# An antibody against a bacterial ArsR-type domain, change by change

The surface this antibody covers runs across helices, their connecting loops and a neighbouring strand. Much of it is made of small side chains, with a tryptophan and two tyrosines adding bulk. It belongs to a bacterial HTH arsR-type domain-containing protein.

Target sequence: MRLLADPTRIKILWALLQCETSVACLAGVVGAAPAAVSQHLGKLRLAGLVESRRVGSYIYYTAESPRVRALLAEALNQSQFIQQVAGRQS

Starting antibody Fv: VH: EVQLVQSGAEVKKPGESLKISCKGSGYTSTMDVIGWVRQMPGKGLEWMGIIFLNLNVIRYSPSFQGQVTISADKSITTAYLQWSSLKASDTAMYYCARSEDNMIFDYWGQGTLVTVSS VL: DIVMTQTPLSSPVTLGQPASISCRSSQSLLYDDGNTDLSWLQQRPGQPPRLLIYDVSNRFSGVPDRFSGSGAGTDFTLKISRVEAEDVGVYYCMQSYDPLGTFGGGTKVEIK

Modelled complex:
Amino acid sequence: MRLLADPTRIKILWALLQCETSVACLAGVVGAAPAAVSQHLGKLRLAGLVESRRVGSYIYYTAESPRVRALLAEALNQSQFIQQVAGRQS
Amino acid sequence: EVQLVQSGAEVKKPGESLKISCKGSGYTSTMDVIGWVRQMPGKGLEWMGIIFLNLNVIRYSPSFQGQVTISADKSITTAYLQWSSLKASDTAMYYCARSEDNMIFDYWGQGTLVTVSS
Amino acid sequence: DIVMTQTPLSSPVTLGQPASISCRSSQSLLYDDGNTDLSWLQQRPGQPPRLLIYDVSNRFSGVPDRFSGSGAGTDFTLKISRVEAEDVGVYYCMQSYDPLGTFGGGTKVEIK
Repeated sequence: MRLLADPTRIKILWALLQCETSVACLAGVVGAAPAAVSQHLGKLRLAGLVESRRVGSYIYYTAESPRVRALLAEALNQSQFIQQVAGRQS
Repeated sequence: EVQLVQSGAEVKKPGESLKISCKGSGYTSTMDVIGWVRQMPGKGLEWMGIIFLNLNVIRYSPSFQGQVTISADKSITTAYLQWSSLKASDTAMYYCARSEDNMIFDYWGQGTLVTVSS
Repeated sequence: DIVMTQTPLSSPVTLGQPASISCRSSQSLLYDDGNTDLSWLQQRPGQPPRLLIYDVSNRFSGVPDRFSGSGAGTDFTLKISRVEAEDVGVYYCMQSYDPLGTFGGGTKVEIK
């Protein structure tokens, strides 16, 4: 799946499966510039993997959970890959 | 309301280890972000790092990467800041601060004074 | 890294008179979602920092209306319309939209 070839998009999807959040928070989670995160979210939204909603001046994103879980199922067979993407460093 | 309660003041010698805590209460959000801030005596504020509690993701300031360990126990809403080997230059006030899903750090702990001296 | 530069470093003010604090960022804080993640904090002597203003101009809960924030892009201002004794302390601007935020150097407000 070309959408999952980019580790940053995998981190974004993993984070959004846990909770809805803003670009600001996602940028901190994945360690990337907000503009880069927005570009990834645009691609994921076009693919039907995330949705957005506006609350006041903020835009919040959610994962389309059944599709995102299905796409990550093969990556979960490689648990070391998911740990690497999730940034688990304890 | 929302409170962040930090562990008490510490007096240590160089080379000793230390773990200080920041316990939150009154949270109503699903995303909690805890940051640690250092204030050296007579100086300004500097971010050390942040932890996204819901995800257990940690980001360090470059100057603190490898110098401290940030961790958390979500079950008791507590974040930790830890040194394996303290230096005299670690003498400072350490604050924790909390944000929800918008990266606005709205509540601050009372601070933990760490004194490292021979 | 985004550098936040505050002026003045010290602002002695006559009680009841206005104070104005400037903060300049090394790059625009205006992001593509339309937000500007610029906050102002107050640290009274011997106390922890507290949030005064978020998103440039929004007063946090319990903050008196004599505090106001303004600005755009790279230039931001905190104003205190009439300084009171309890306003003595150090004021910091902070950006939090970069993956890890940064603080300005602080401005000390004191009564002369």

Every structure and binding outcome here is computed, and none is measured. H: and L: mark the antibody's heavy and light chains, and residues without a prefix belong to the target. Numbering is sequential along each chain.

## L:Y31V

The starting design is the first running best, and its position on the target is too uncertain to assign contacts. What happens when L:Tyr31 in CDR-L1 shrinks to valine?

Prediction: Affinity is expected to stay about the same, and the change is not kept. The valine grazes Val23.

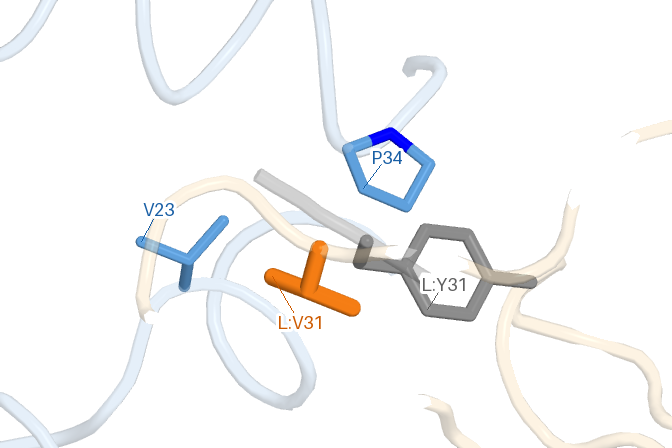
L:Y31V beside Val23 and Pro34, with the old side chain gray, the new one orange and target residues blue. Each close-up shows one of several predicted models, with close polar atoms joined by dashes; a bond that most other predictions lack is treated as absent in the text.

## H:L55I, H:V57L and L:Y97L

H:Leu55 and H:Val57 sit in CDR-H2 and L:Tyr97 in CDR-L3, all without assignable contacts. What if they become isoleucine, leucine and leucine?

Prediction: Predicted affinity falls. This mutant also lacks a reliable placement, so contacts cannot explain the loss.

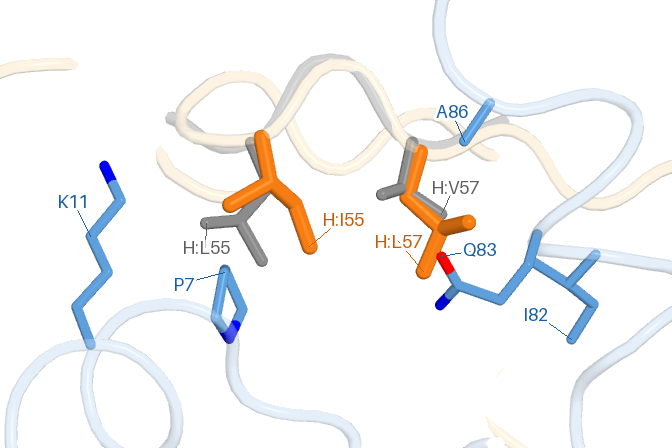
H:L55I and H:V57L with Pro7, Lys11, Ile82, Gln83 and Ala86, the old binder laid onto the new pose.

## H:V57I

Does it matter if H:Val57 alone gains a carbon, becoming isoleucine?

Prediction: The mutant is expected to be a weaker binder. Its pose is uncertain, leaving the cause open.

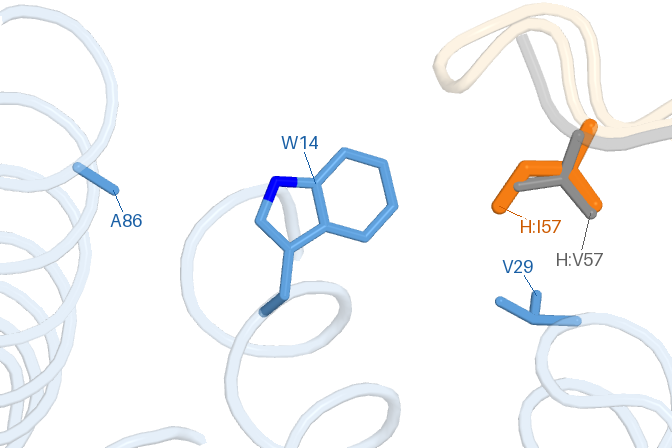
H:V57I with Trp14, Val29 and Ala86.

## H:F52L

What if H:Phe52 in CDR-H2 trades its aromatic ring for leucine's smaller side chain?

Prediction: Predicted affinity is lower, again with no dependable structure to say why.

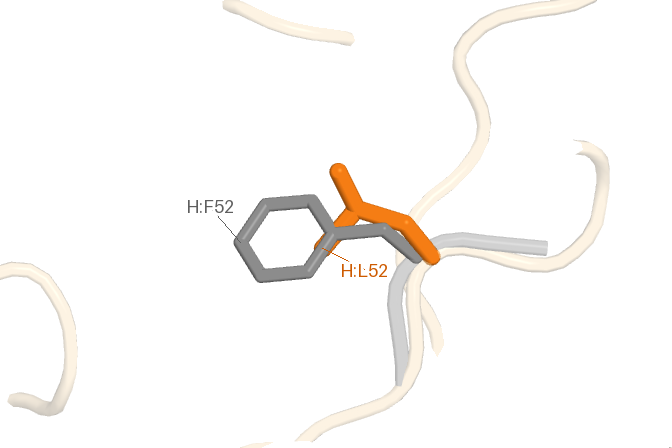
H:F52L, the old binder laid onto the new pose, with no target residue near enough to draw.

## L:D37H

L:Asp37 puts a negative charge in CDR-L1. How does a mostly neutral histidine compare?

Prediction: Predicted affinity rises sharply, and this mutant becomes the running best. The antibody now has a defined position, in which L:His37 only brushes Ala24. That contact seems too slight to explain the gain, so removing a charge from beside a nonpolar patch may matter more.

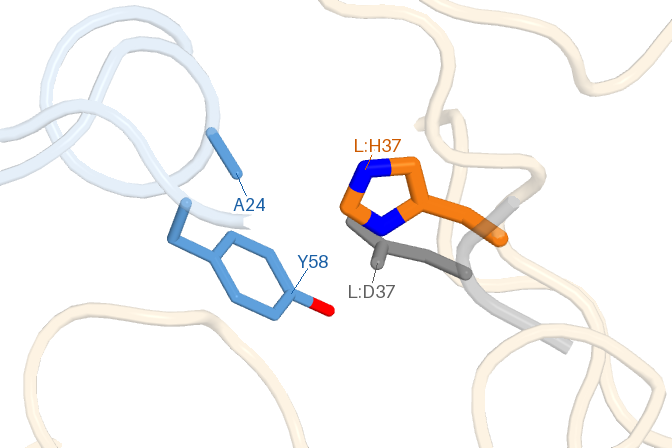
L:D37H with Ala24 and Tyr58.

## H:R59Y

H:Arg59 in CDR-H2 hydrogen-bonds to the backbone of Gly28 and Val29. What does tyrosine do in its place?

Prediction: Predicted affinity decreases. The ring rests against Gly28 without those bonds, suggesting that arginine's reach and multiple donors suit the backbone carbonyls here.

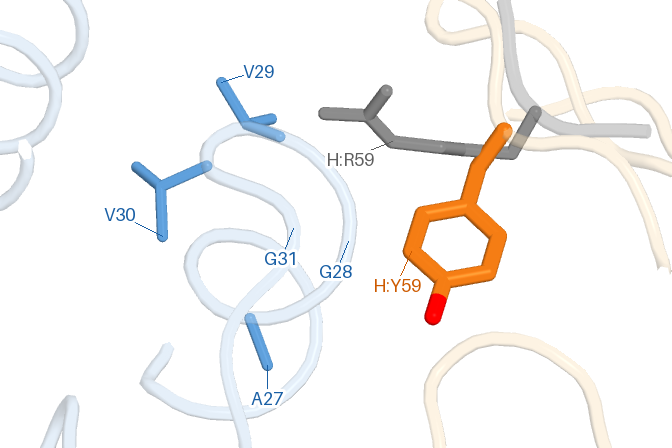
H:R59Y with the stretch from Ala27 to Gly31.

## H:V57A, L:D33E and L:Y97L

H:Val57 lies against Val29, L:Asp33 in CDR-L1 against Ile59, and L:Tyr97 against Pro34. What comes of shortening the first, lengthening the second and removing the third's ring?

Prediction: The mutant comes out far behind in the prediction and can no longer be placed reliably. Lost nonpolar contact could contribute, but no single change can be blamed.

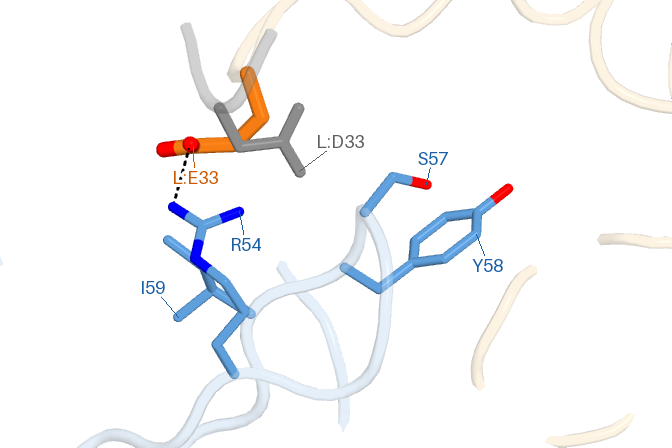
L:D33E with Arg54, Ser57, Tyr58 and Ile59.

## H:N102T

H:Asn102 in CDR-H3 sits against Tyr58. How does threonine, also small and polar, fare?

Prediction: Predicted affinity holds roughly level, so asparagine stays. Threonine keeps the Tyr58 contact, while H:Met31 and H:Asp101 gain contact with Cys25 to no clear benefit.

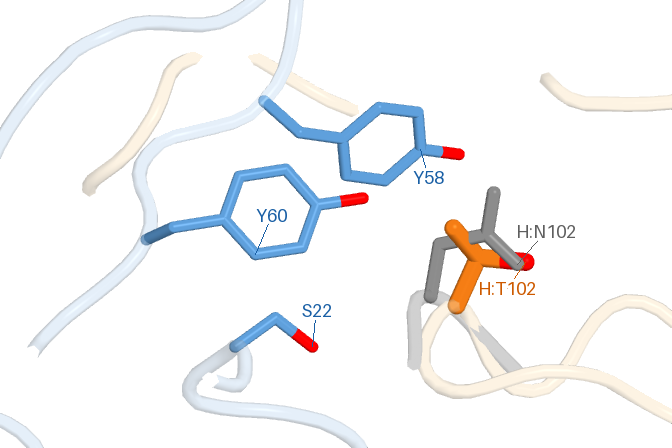
H:N102T with Ser22, Tyr58 and Tyr60.

## L:N35D

L:Asn35 in CDR-L1 hydrogen-bonds to the backbone and side chain of Ser57 and nestles against it and Tyr58. What if its amide becomes an acid?

Prediction: A weaker binder is expected. Aspartate makes only glancing contact with both residues and loses the bonds, probably because its side chain cannot donate a hydrogen.

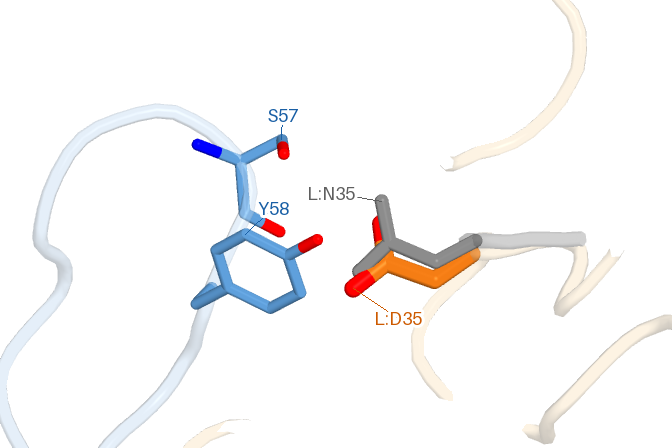
L:N35D with Ser57 and Tyr58.

## H:T30W, L:Y31I and L:N35L

H:Thr30 in CDR-H1 skims Cys19 and Glu20, L:Tyr31 covers Val23, Ala24 and Pro34, and L:Asn35 bonds to Ser57. What if all three become more hydrophobic?

Prediction: Predicted affinity falls steeply. Tryptophan reaches Gln18 and Cys19, and H:Met31 meets Thr21, but isoleucine retains only Val23 and leucine only Tyr58. The light-chain losses plausibly outweigh the added contacts, though the changes are not separated.

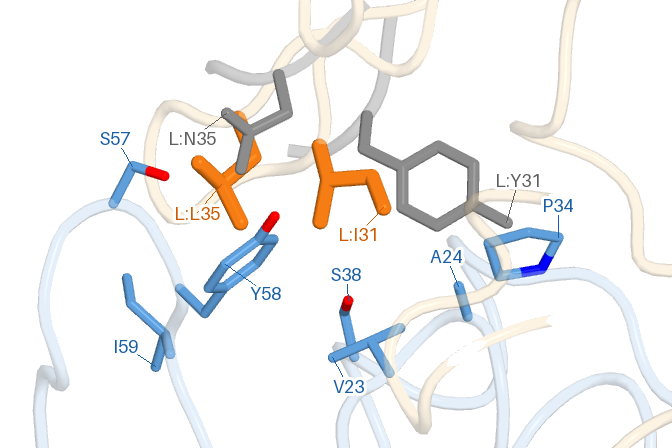
L:Y31I and L:N35L with Val23, Ala24, Pro34, Ser57 and Tyr58.

## H:V57L

H:Val57 touches Val29. How does the longer leucine do as a single change?

Prediction: This mutant comes out behind in the prediction. Leucine still meets Val29, and H:Met31 gains Cys25, so the contacts offer no clear explanation.

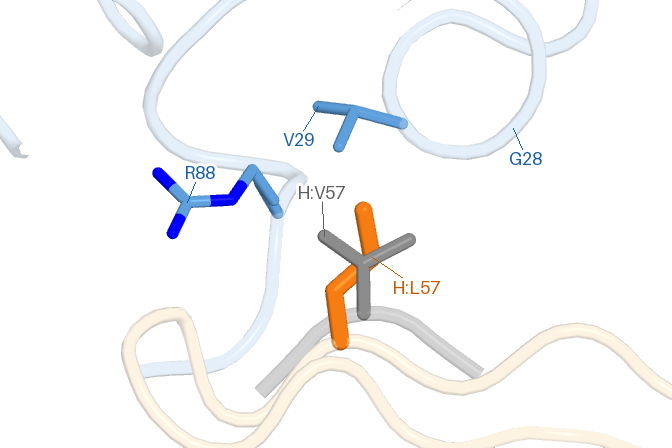
H:V57L with Gly28, Val29 and Arg88.

## H:D101S

H:Asp101 in CDR-H3 contacts Thr21 and Tyr60, hydrogen-bonds to Tyr60, and bonds through its backbone to Ser22. What happens with a small, uncharged serine?

Prediction: Predicted affinity increases, making this the running best. Serine keeps the Thr21 contact and the Ser22 bond but gives up Tyr60, while H:Met31 gains Cys25. Shielding aspartate's charge from water may cost more than its bond to Tyr60 repays.

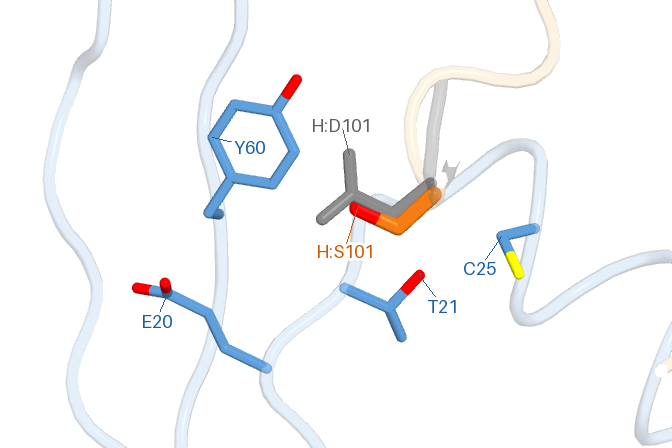
H:D101S with Glu20, Thr21, Cys25 and Tyr60.

## H:N102R, L:D55W and L:Y97W

H:Asn102 now lightly touches Ser22, Tyr58 and Tyr60. L:Asp55 in CDR-L2 lies against Tyr58 and hydrogen-bonds to it, and L:Tyr97 meets Pro34. What do larger side chains at all three do?

Prediction: Predicted affinity is much lower, and the pose becomes uncertain. Crowding near Tyr58 or loss of its hydrogen bond could be responsible, but neither is established.

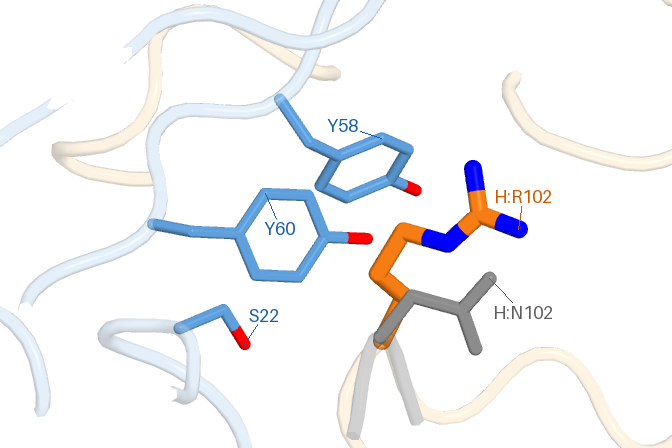
H:N102R with Ser22, Tyr58 and Tyr60, the mutant laid onto the earlier design's pose.

## L:P99G

L:Pro99 in CDR-L3 rests on Ala27 and Gly28. What if rigid proline gives way to flexible glycine?

Prediction: Predicted affinity is essentially unchanged, and the running best stands. Glycine only skims Ala24 and Gly28, so the proline's contacts appear dispensable.

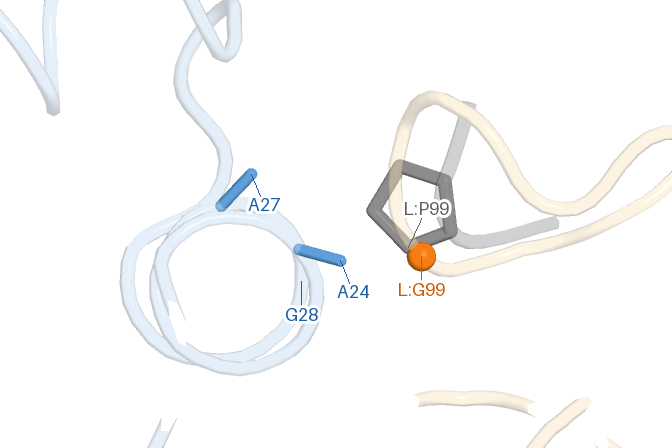
L:P99G with Ala24, Ala27 and Gly28.

## L:S96N, L:D98N and L:P99G

Unlike L:Pro99, its CDR-L3 neighbours L:Ser96 and L:Asp98 have no consistent target contact. What if both become asparagine alongside the glycine change?

Prediction: The mutant comes out ahead in the prediction, and all three changes join the running best. L:Asn98 brushes Ala27, Gly28 and Ala32 through Pro34, L:Gly99 grazes Ala24 and Gly28, and L:Asn96 finds no lasting partner. Elsewhere, L:Asp55 loses its close packing with Tyr58, and H:Arg59 approaches the likewise positive Lys11.

Since glycine alone makes little difference, the gain probably involves one or both asparagines. Removing a charge near uncharged surface is again a possible reason.

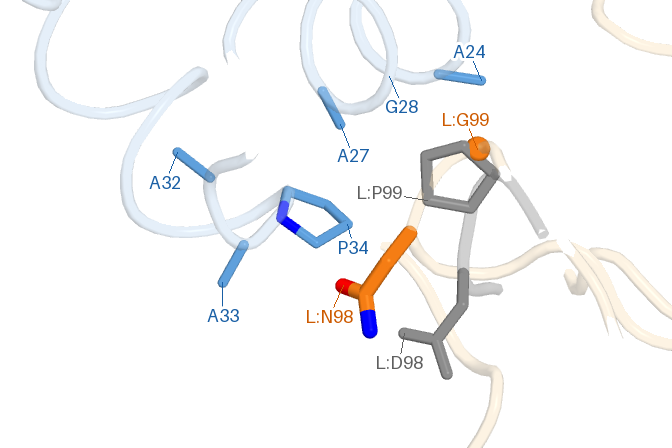
L:P99G and L:D98N with Ala24, Ala27, Gly28, Ala32, Ala33 and Pro34.

## H:N54F

H:Asn54 in CDR-H2 makes faint contact with Cys19. How does phenylalanine compare?

Prediction: Predicted affinity decreases. The ring finds no regular partner on the target, so it may simply leave a greasy group exposed.

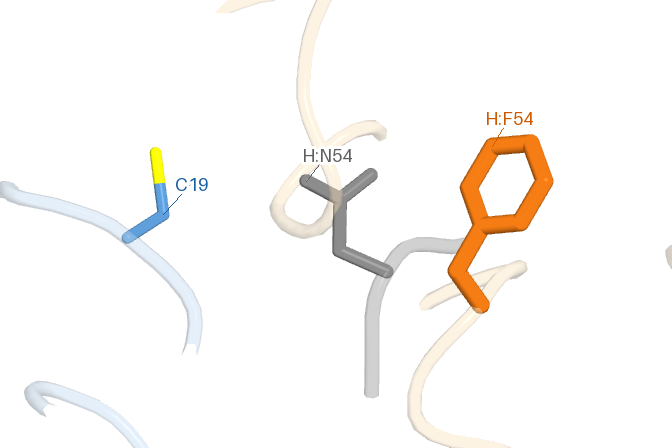
H:N54F with Cys19.

## L:D32H

L:Asp32 in CDR-L1 just reaches Ala35 and Ser38. What does histidine do here?

Prediction: The mutant is expected to be a weaker binder. Yet histidine hydrogen-bonds to Ser38, L:His37 gains Tyr58, and H:Arg59 is no longer close to Lys11. These seemingly helpful shifts do not explain the result.

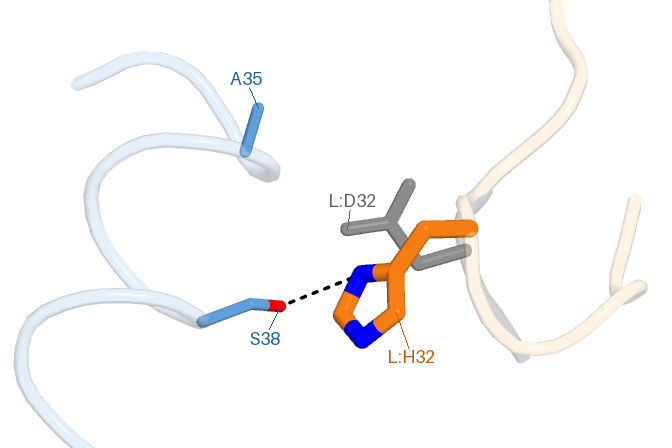
L:D32H with Ala35 and Ser38.

## The design with L:D37H, H:D101S, L:S96N, L:D98N and L:P99G

The overall best carries these five changes. Its predicted affinity is far higher than the starting design's, and its interface is modelled with confidence.

Final sequence: VH: EVQLVQSGAEVKKPGESLKISCKGSGYTSTMDVIGWVRQMPGKGLEWMGIIFLNLNVIRYSPSFQGQVTISADKSITTAYLQWSSLKASDTAMYYCARSESNMIFDYWGQGTLVTVSS VL: DIVMTQTPLSSPVTLGQPASISCRSSQSLLYDDGNTHLSWLQQRPGQPPRLLIYDVSNRFSGVPDRFSGSGAGTDFTLKISRVEAEDVGVYYCMQNYNGLGTFGGGTKVEIK

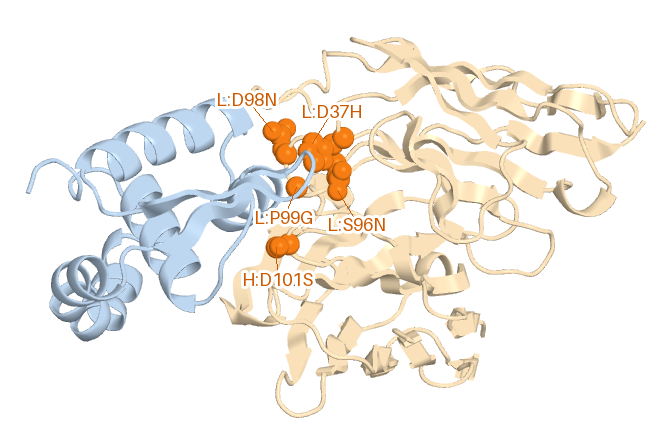
The final complex, with the target pale blue, the binder pale orange and side chains that differ from the start as orange spheres.

## What this target wants from a binder

The predictions favor nonpolar cover for the helix running from Val23 to Val30. H:Phe52 lies over Cys25, Gly28 and Val29, while H:Leu55 and H:Val57 both meet Trp14 and Val29. H:Met31 and H:Met103 share Cys25. The light chain supplies rings: L:Tyr31 and L:His37 at Ala24, and L:Tyr31 and L:Tyr97 at Pro34. Several of these roles rest on modelled contacts without a single change to confirm them.

Around that patch, the predictions favor hydrogen-bond donors facing the target's backbone: H:Arg59 at Gly28 through Val30, and L:Asn35 at Ser57. Tyr58 is held by H:Ile104 and a bond from L:Asp55. Histidine is preferred to aspartate at L:37 and serine at H:101, though L:D32H shows that removing an acid is no general rule.

The predictions argue against giving up those donors, enlarging H:Val57, replacing H:Phe52 with leucine or putting phenylalanine at H:54. They favor keeping the existing fit and removing charge selectively, since an extra contact alone does not ensure higher predicted affinity.